Side-chain replacements in a nanobody against a DNA binding protein

The target was a DNA binding protein: MNMYRVIEMYGDFEPWWFLEGWEEDIVASRKFDQYYDALKYYKTCWFRLEQESPLYKSRSDLMTIFWDPEDQRWCDECDEYLQQYHSLALLQDEQVIPDEKLRSGYEKQTSQERNRSCRMKLK

The starting nanobody was: QVQLVESGGGMVQPGGSLRLSCAASGFTLSSYNMSWVRRAPGKGPEWVSTISSSDGTTSYADSVKGRFTISRDNAKNTLYLQMNSLKPEDTALYYCATATPAGEIAIQHWGQGTQVTVSS

In silico complex, binder last:
Amino acid sequence: MNMYRVIEMYGDFEPWWFLEGWEEDIVASRKFDQYYDALKYYKTCWFRLEQESPLYKSRSDLMTIFWDPEDQRWCDECDEYLQQYHSLALLQDEQVIPDEKLRSGYEKQTSQERNRSCRMKLK
Amino acid sequence: QVQLVESGGGMVQPGGSLRLSCAASGFTLSSYNMSWVRRAPGKGPEWVSTISSSDGTTSYADSVKGRFTISRDNAKNTLYLQMNSLKPEDTALYYCATATPAGEIAIQHWGQGTQVTVSS
Repeated sequence: MNMYRVIEMYGDFEPWWFLEGWEEDIVASRKFDQYYDALKYYKTCWFRLEQESPLYKSRSDLMTIFWDPEDQRWCDECDEYLQQYHSLALLQDEQVIPDEKLRSGYEKQTSQERNRSCRMKLK
Repeated sequence: QVQLVESGGGMVQPGGSLRLSCAASGFTLSSYNMSWVRRAPGKGPEWVSTISSSDGTTSYADSVKGRFTISRDNAKNTLYLQMNSLKPEDTALYYCATATPAGEIAIQHWGQGTQVTVSS
């Protein structure tokens, strides 16, 4: 049987990179035995986070970034400001959900801001 | 065990060319979408290019279109990135990675990276 986990993160990078040490950005995590219980929890967290940030990008693979353009952190090693992301992900067995669980109706983003947030910030 | 090993990086002058290789072991490379991703010093990751497992369709970031070419050799289980007309802003650590079929980046496995430095 599969294990499902809903993860909330906050940090410098979008959740889909899974960079070394990415778990350090996790601020909340909850495990479920049943996919639909995880999905209900994901949606509950999604609506809460939407109220707290002006912008979002939601993907069909059940990963979302939420951000405020004013929420930036100075990075000494980068010599620049980094956009901060609140992120939400639903994982199956610690991986992105399989293709048969993709949900096209979840593919959406804030209509006023058509550009995706830049991972390296636009100059 | 899944392993991805990049090679072919180095120092090159602006306008130069390099060909990166990514040797895959522990899986059949042609069964997965494969991507090149780069990280400039002190920056976050930037997607460069993807080759689709299903039909071999290629896609590129705007910053590299017309200059970079992704390809694969299924017999050698190896992914390539031909980089032409290199610019200083292409300086980065280049990784190959497995990606999901959804067309968006979601990395399953990272290689160790190979350094490309473009400077006069």

All structures and binding outcomes described here were computed predictions, not measurements.

The first variant combined Thr100Phe, Pro101Arg and Ile107Tyr in the binder's CDR3 loop (numbered sequentially along the chain), and it ranked higher than the start. Thr100 had rested against target Val96, and the larger phenylalanine also reached Gln95. Pro101 had simply touched target Asp99, whereas arginine formed salt bridges with Asp61 and Asp99, hydrogen-bonded to the Ile97 backbone and lay against Leu102. Tyr107 kept the isoleucine's backbone hydrogen bond with target Trp16 and its contact with Trp17. Nearby, binder Glu104 gained a salt bridge to target Arg59. No single replacement could be credited, and all three passed into the current lead.

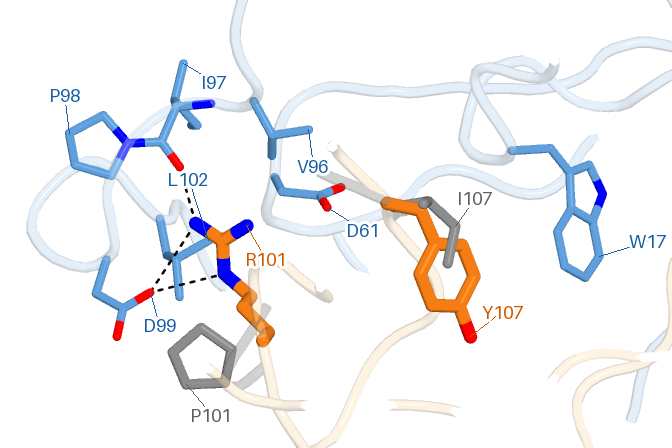
Pro101Arg and Ile107Tyr near target Trp17, Asp61 and Asp99, with old side chains gray, new ones orange and target residues blue. These views use one predicted model apiece and draw its polar contacts as dashes; the text follows the consensus of the predictions, so the two can differ.

With Phe100Leu, Arg101Val and Ala106Trp, predicted affinity was far lower than for the current lead. The binder could not be placed reliably, so only its former contacts offered clues. Valine could not reproduce the arginine's polar bonds, and Ala106 had only grazed target Trp16, Arg59, Met63 and Val96, in a space that may have been too tight for tryptophan.

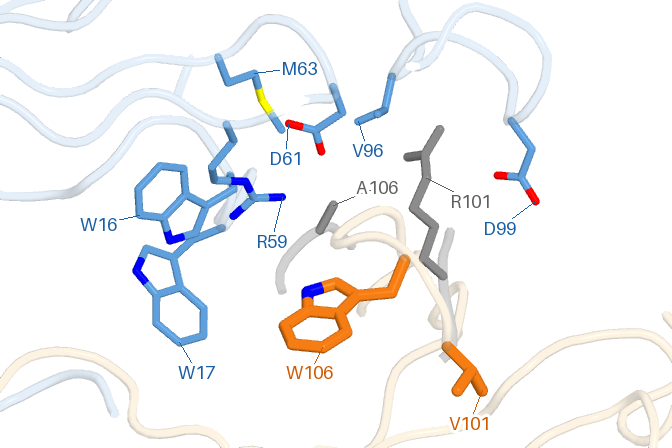
Ala106Trp and Arg101Val, overlaid on the lead's pose, with target Trp16, Asp61 and Met63.

Gln108Ser, alone in CDR3, ranked lower. The glutamine had brushed target Gln95, while the shorter serine made no lasting contact, and binder Glu104 stopped packing against target Arg59. Gln108 may have helped position the loop, although such a light contact explained little by itself.

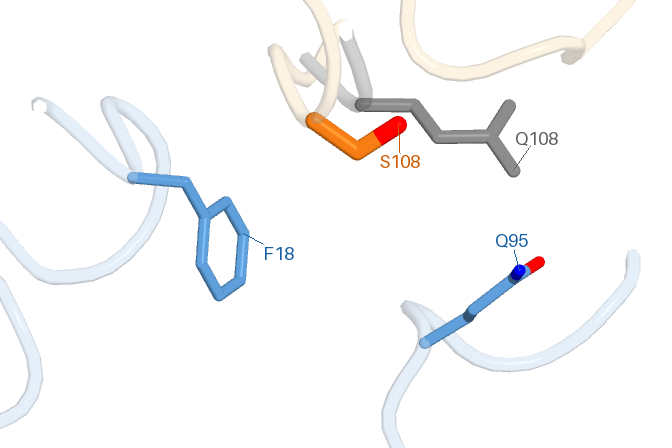
Gln108Ser beside target Phe18 and Gln95.

Arg101Leu, Ile105Gln and Gln108Ser together were predicted to impair binding severely, and gave no dependable pose. Binder Ile105 had lain against target Trp16 and Trp17, an aromatic surface that probably suited a hydrocarbon side chain better than a polar amide. Its share of the loss was unclear, especially as Gln108Ser had been unfavorable alone.

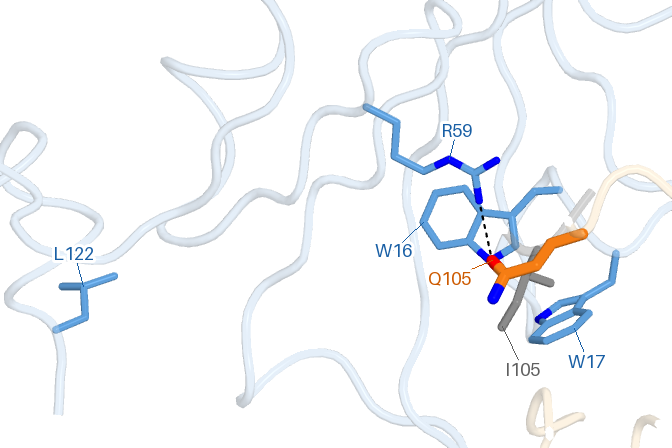
Ile105Gln with target Trp16, Trp17 and Arg59.

A variant carrying Phe100Val, Ile105Met and Ala106Phe ranked far worse, and its position on the target was uncertain. All three side chains stayed hydrophobic, which suggested a problem of shape. Valine offered less surface to target Gln95 and Val96, methionine was more flexible than isoleucine, and phenylalanine put a ring where only a methyl group had been.

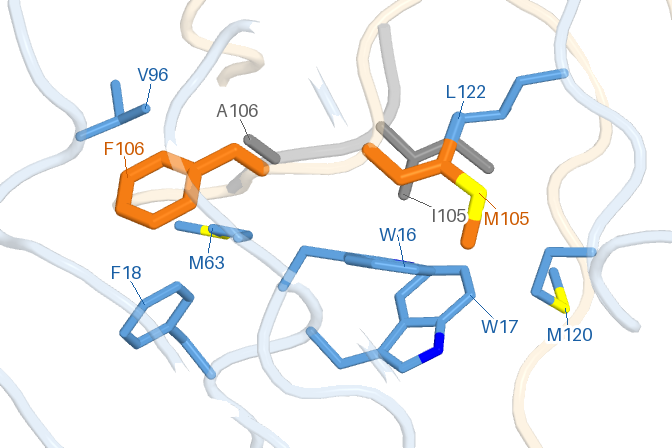
Ile105Met and Ala106Phe among target Trp16, Trp17, Met63 and Val96.

Arg101Met, Glu104His and Ile105Ser decreased predicted affinity sharply, leaving no trustworthy model of the complex. Binder Glu104 had paired with target Arg59, and histidine lacked the negative charge for that. Serine also offered little to the target's tryptophans, so several parts of the interface may have weakened at once.

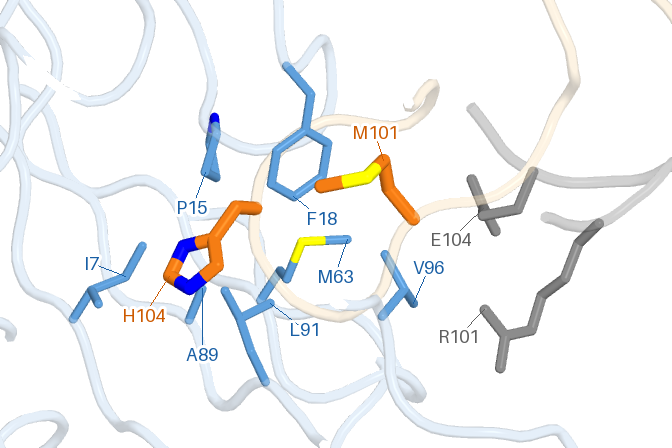
Arg101Met and Glu104His, superimposed on the lead's pose, with target Phe18, Met63 and Val96.

Pairing Ile105Thr with Ala106Glu ranked far lower. No clear binding mode emerged, but threonine would have reduced the nonpolar surface facing target Trp16 and Trp17. Glutamate may also have pushed a charge toward target Met63 and Val96, where shedding its surrounding water would be costly.

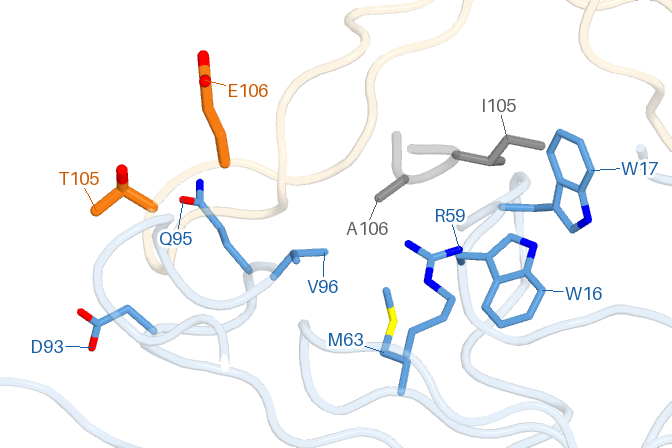
Ile105Thr and Ala106Glu, laid onto the lead's pose, with target Trp17, Met63 and Val96.

For Glu104Asp with Ala106Asp, predicted affinity was much lower, and the pose was unresolved. Aspartate kept the charge at binder position 104 but was one carbon shorter, perhaps too short to pair well with target Arg59. At 106 it brought a charge into largely hydrophobic surroundings, which could equally have explained the result.

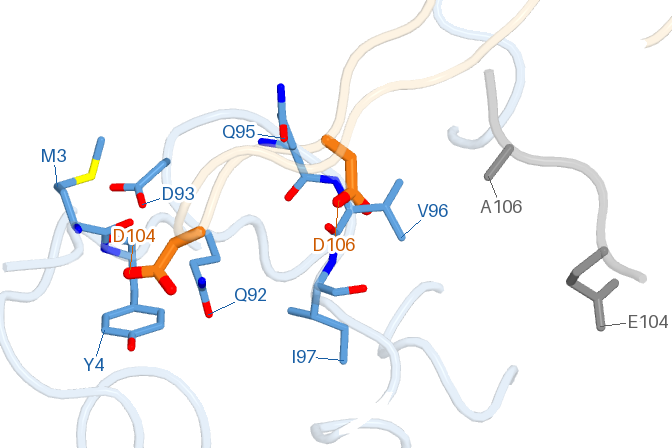
Ala106Asp and Glu104Asp, overlaid on the lead's pose, with target Gln95, Val96 and Ile97.

The combination of Phe100His, Arg101Met and Tyr107Thr ranked much worse and had no reliable placement. Histidine offered target Val96 a more polar ring, methionine gave up the arginine's polar bonds, and threonine had less surface for target Trp17. Any of these might have contributed.

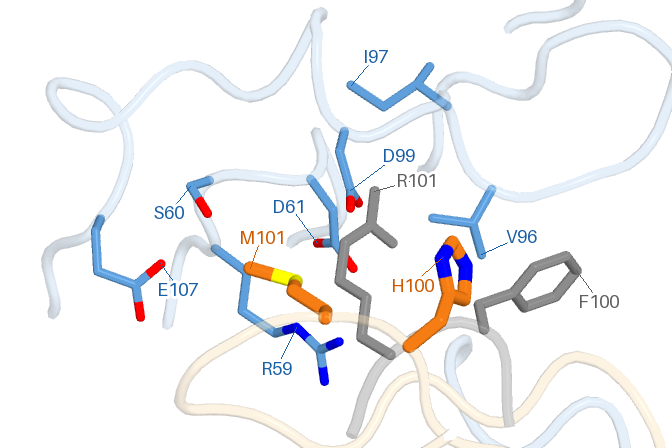
Arg101Met and Phe100His near target Asp61, Val96 and Asp99.

Ala106His and Tyr107Leu were predicted to impair binding greatly, with no settled arrangement of the two proteins. Leucine could in principle have kept the backbone bond to target Trp16 and a hydrophobic contact with Trp17. Crowding at binder position 106 therefore seemed the likelier cause, though the pair did not isolate it.

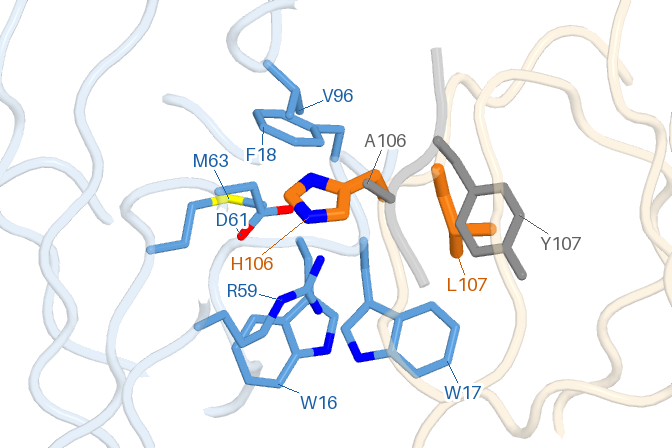
Ala106His and Tyr107Leu, placed on the lead's pose, with target Trp16, Trp17 and Met63.

When Glu104Lys, Ile105Met and Ala106Glu were combined, predicted affinity decreased steeply and the pose became uncertain. Binder Glu104 had sat near the target's negatively charged Glu107, so a positive residue might have looked attractive. However, lysine would also have faced target Arg59, plausibly turning a salt bridge into repulsion, while the other replacements altered the neighboring hydrophobic contacts.

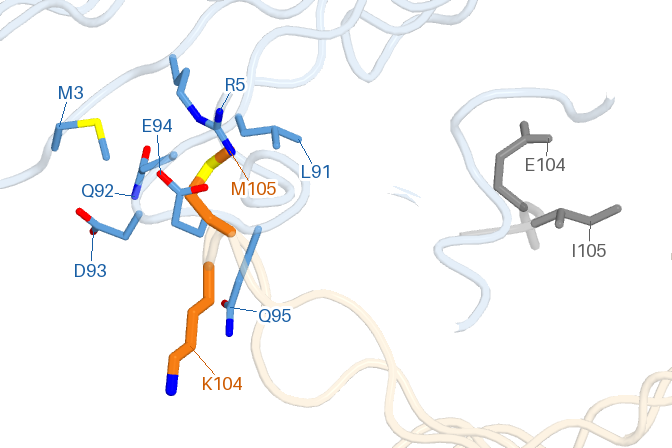
Ile105Met and Glu104Lys, superimposed on the lead's pose, with target Asp93, Glu94 and Gln95.

Asn33Ser in CDR1, together with Phe100Asp and Glu104Arg, ranked far lower and yielded no convincing complex. Binder Asn33 had made no consistent contact, so suspicion fell on the CDR3 changes. These would have set a carboxylate against target Val96 and a positive charge beside target Arg59.

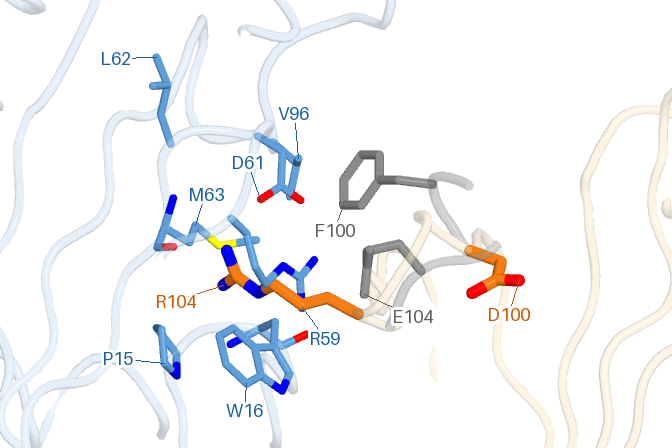
Glu104Arg and Phe100Asp, laid onto the lead's pose, with target Arg59, Asp61 and Val96.

Glu104Tyr plus Ala106Tyr gave a far lower predicted affinity. The new contacts could not be read with confidence, but losing the charge that paired with target Arg59 and adding bulk near target Trp16 and Met63 were both plausible causes.

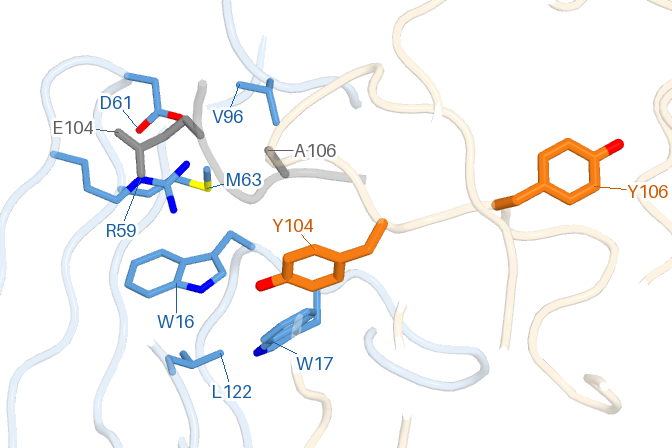
Glu104Tyr and Ala106Tyr, overlaid on the lead's pose, with target Trp16, Arg59 and Met63.

Phe100Val with Ala106Trp ranked far worse, again without a well-defined pose. Both binder positions had bordered target Val96, yet adding a ring at 106 evidently did not compensate for removing one at 100. The current lead remained the first variant.

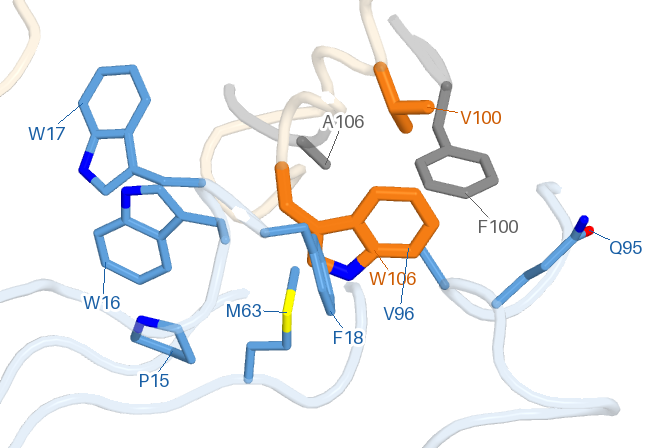
Ala106Trp and Phe100Val, placed on the lead's pose, with target Trp16, Gln95 and Val96.

Arg101Asn with Tyr107Ile was predicted to improve binding greatly, and this variant became the current lead. Asparagine exchanged the arginine's salt bridges and other contacts for a hydrogen bond to target Asp61. Isoleucine, the starting residue at 107, kept the backbone bond with target Trp16 and the packing against Trp17, while binder Ile105 lost touch with Trp16. These contacts did not explain the gain. The smaller side chains may have fitted with less strain, but their effects could not be separated.

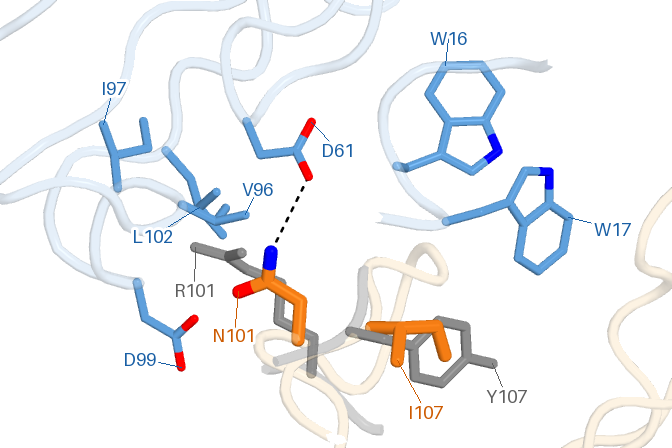
Arg101Asn and Tyr107Ile with target Trp16, Trp17, Asp61 and Asp99.

Asn101His increased predicted affinity over that lead and was kept. Where asparagine had hydrogen-bonded to target Asp61, histidine nestled against Asp61, Val96 and Leu102 and formed hydrogen bonds with Asp99 and the Ile97 backbone. As the sole replacement, it accounted for the gain, probably because its compact, polar ring suited a patch that mixed acidic and hydrophobic residues.

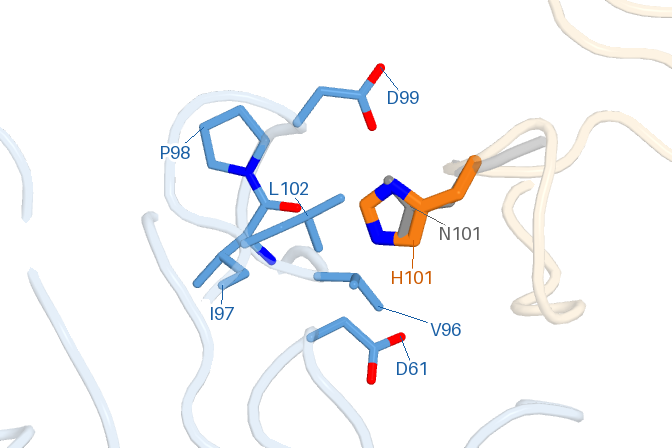
Asn101His among target Asp61, Val96, Ile97, Asp99 and Leu102.

This variant was the best overall and ranked far higher than the start, from which it differed only by Thr100Phe and Pro101His. Its interface was predicted with confidence.

Its sequence was: QVQLVESGGGMVQPGGSLRLSCAASGFTLSSYNMSWVRRAPGKGPEWVSTISSSDGTTSYADSVKGRFTISRDNAKNTLYLQMNSLKPEDTALYYCATAFHAGEIAIQHWGQGTQVTVSS

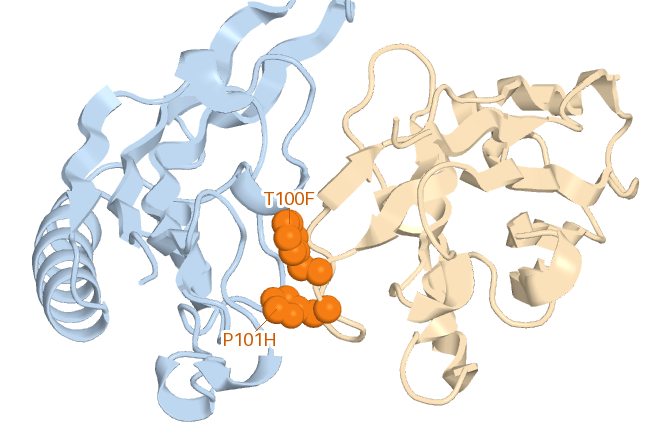
The whole final complex, with the target pale blue, the binder pale orange and side chains that differ from the start as orange spheres.

The predictions favored a binder that covered target Trp17 with hydrophobic side chains. Ile105 and Ile107 did so from CDR3, while also making backbone hydrogen bonds with target Arg59 and Trp16, respectively. The binder's framework added Val37, Pro45 and Trp110 around the same tryptophan, and its Lys43 formed a salt bridge with target Glu80, although these positions were never varied.

Elsewhere in CDR3, the favored design had Phe100 against target Gln95 and Val96, an acidic Glu104 paired with target Lys57 and Arg59, and a small Ala106. The clearest preferences, each from a single replacement, were for histidine over asparagine at 101, where the ring both packed and hydrogen-bonded, and glutamine over serine at 108. The predictions disfavored variants with bulk or charge at 106, smaller or polar residues at 100, valine, leucine or methionine at 101, or any tested substitute for Glu104 or Ile105. Those replacements always came in combination, so each was a reason for caution rather than a firm rule.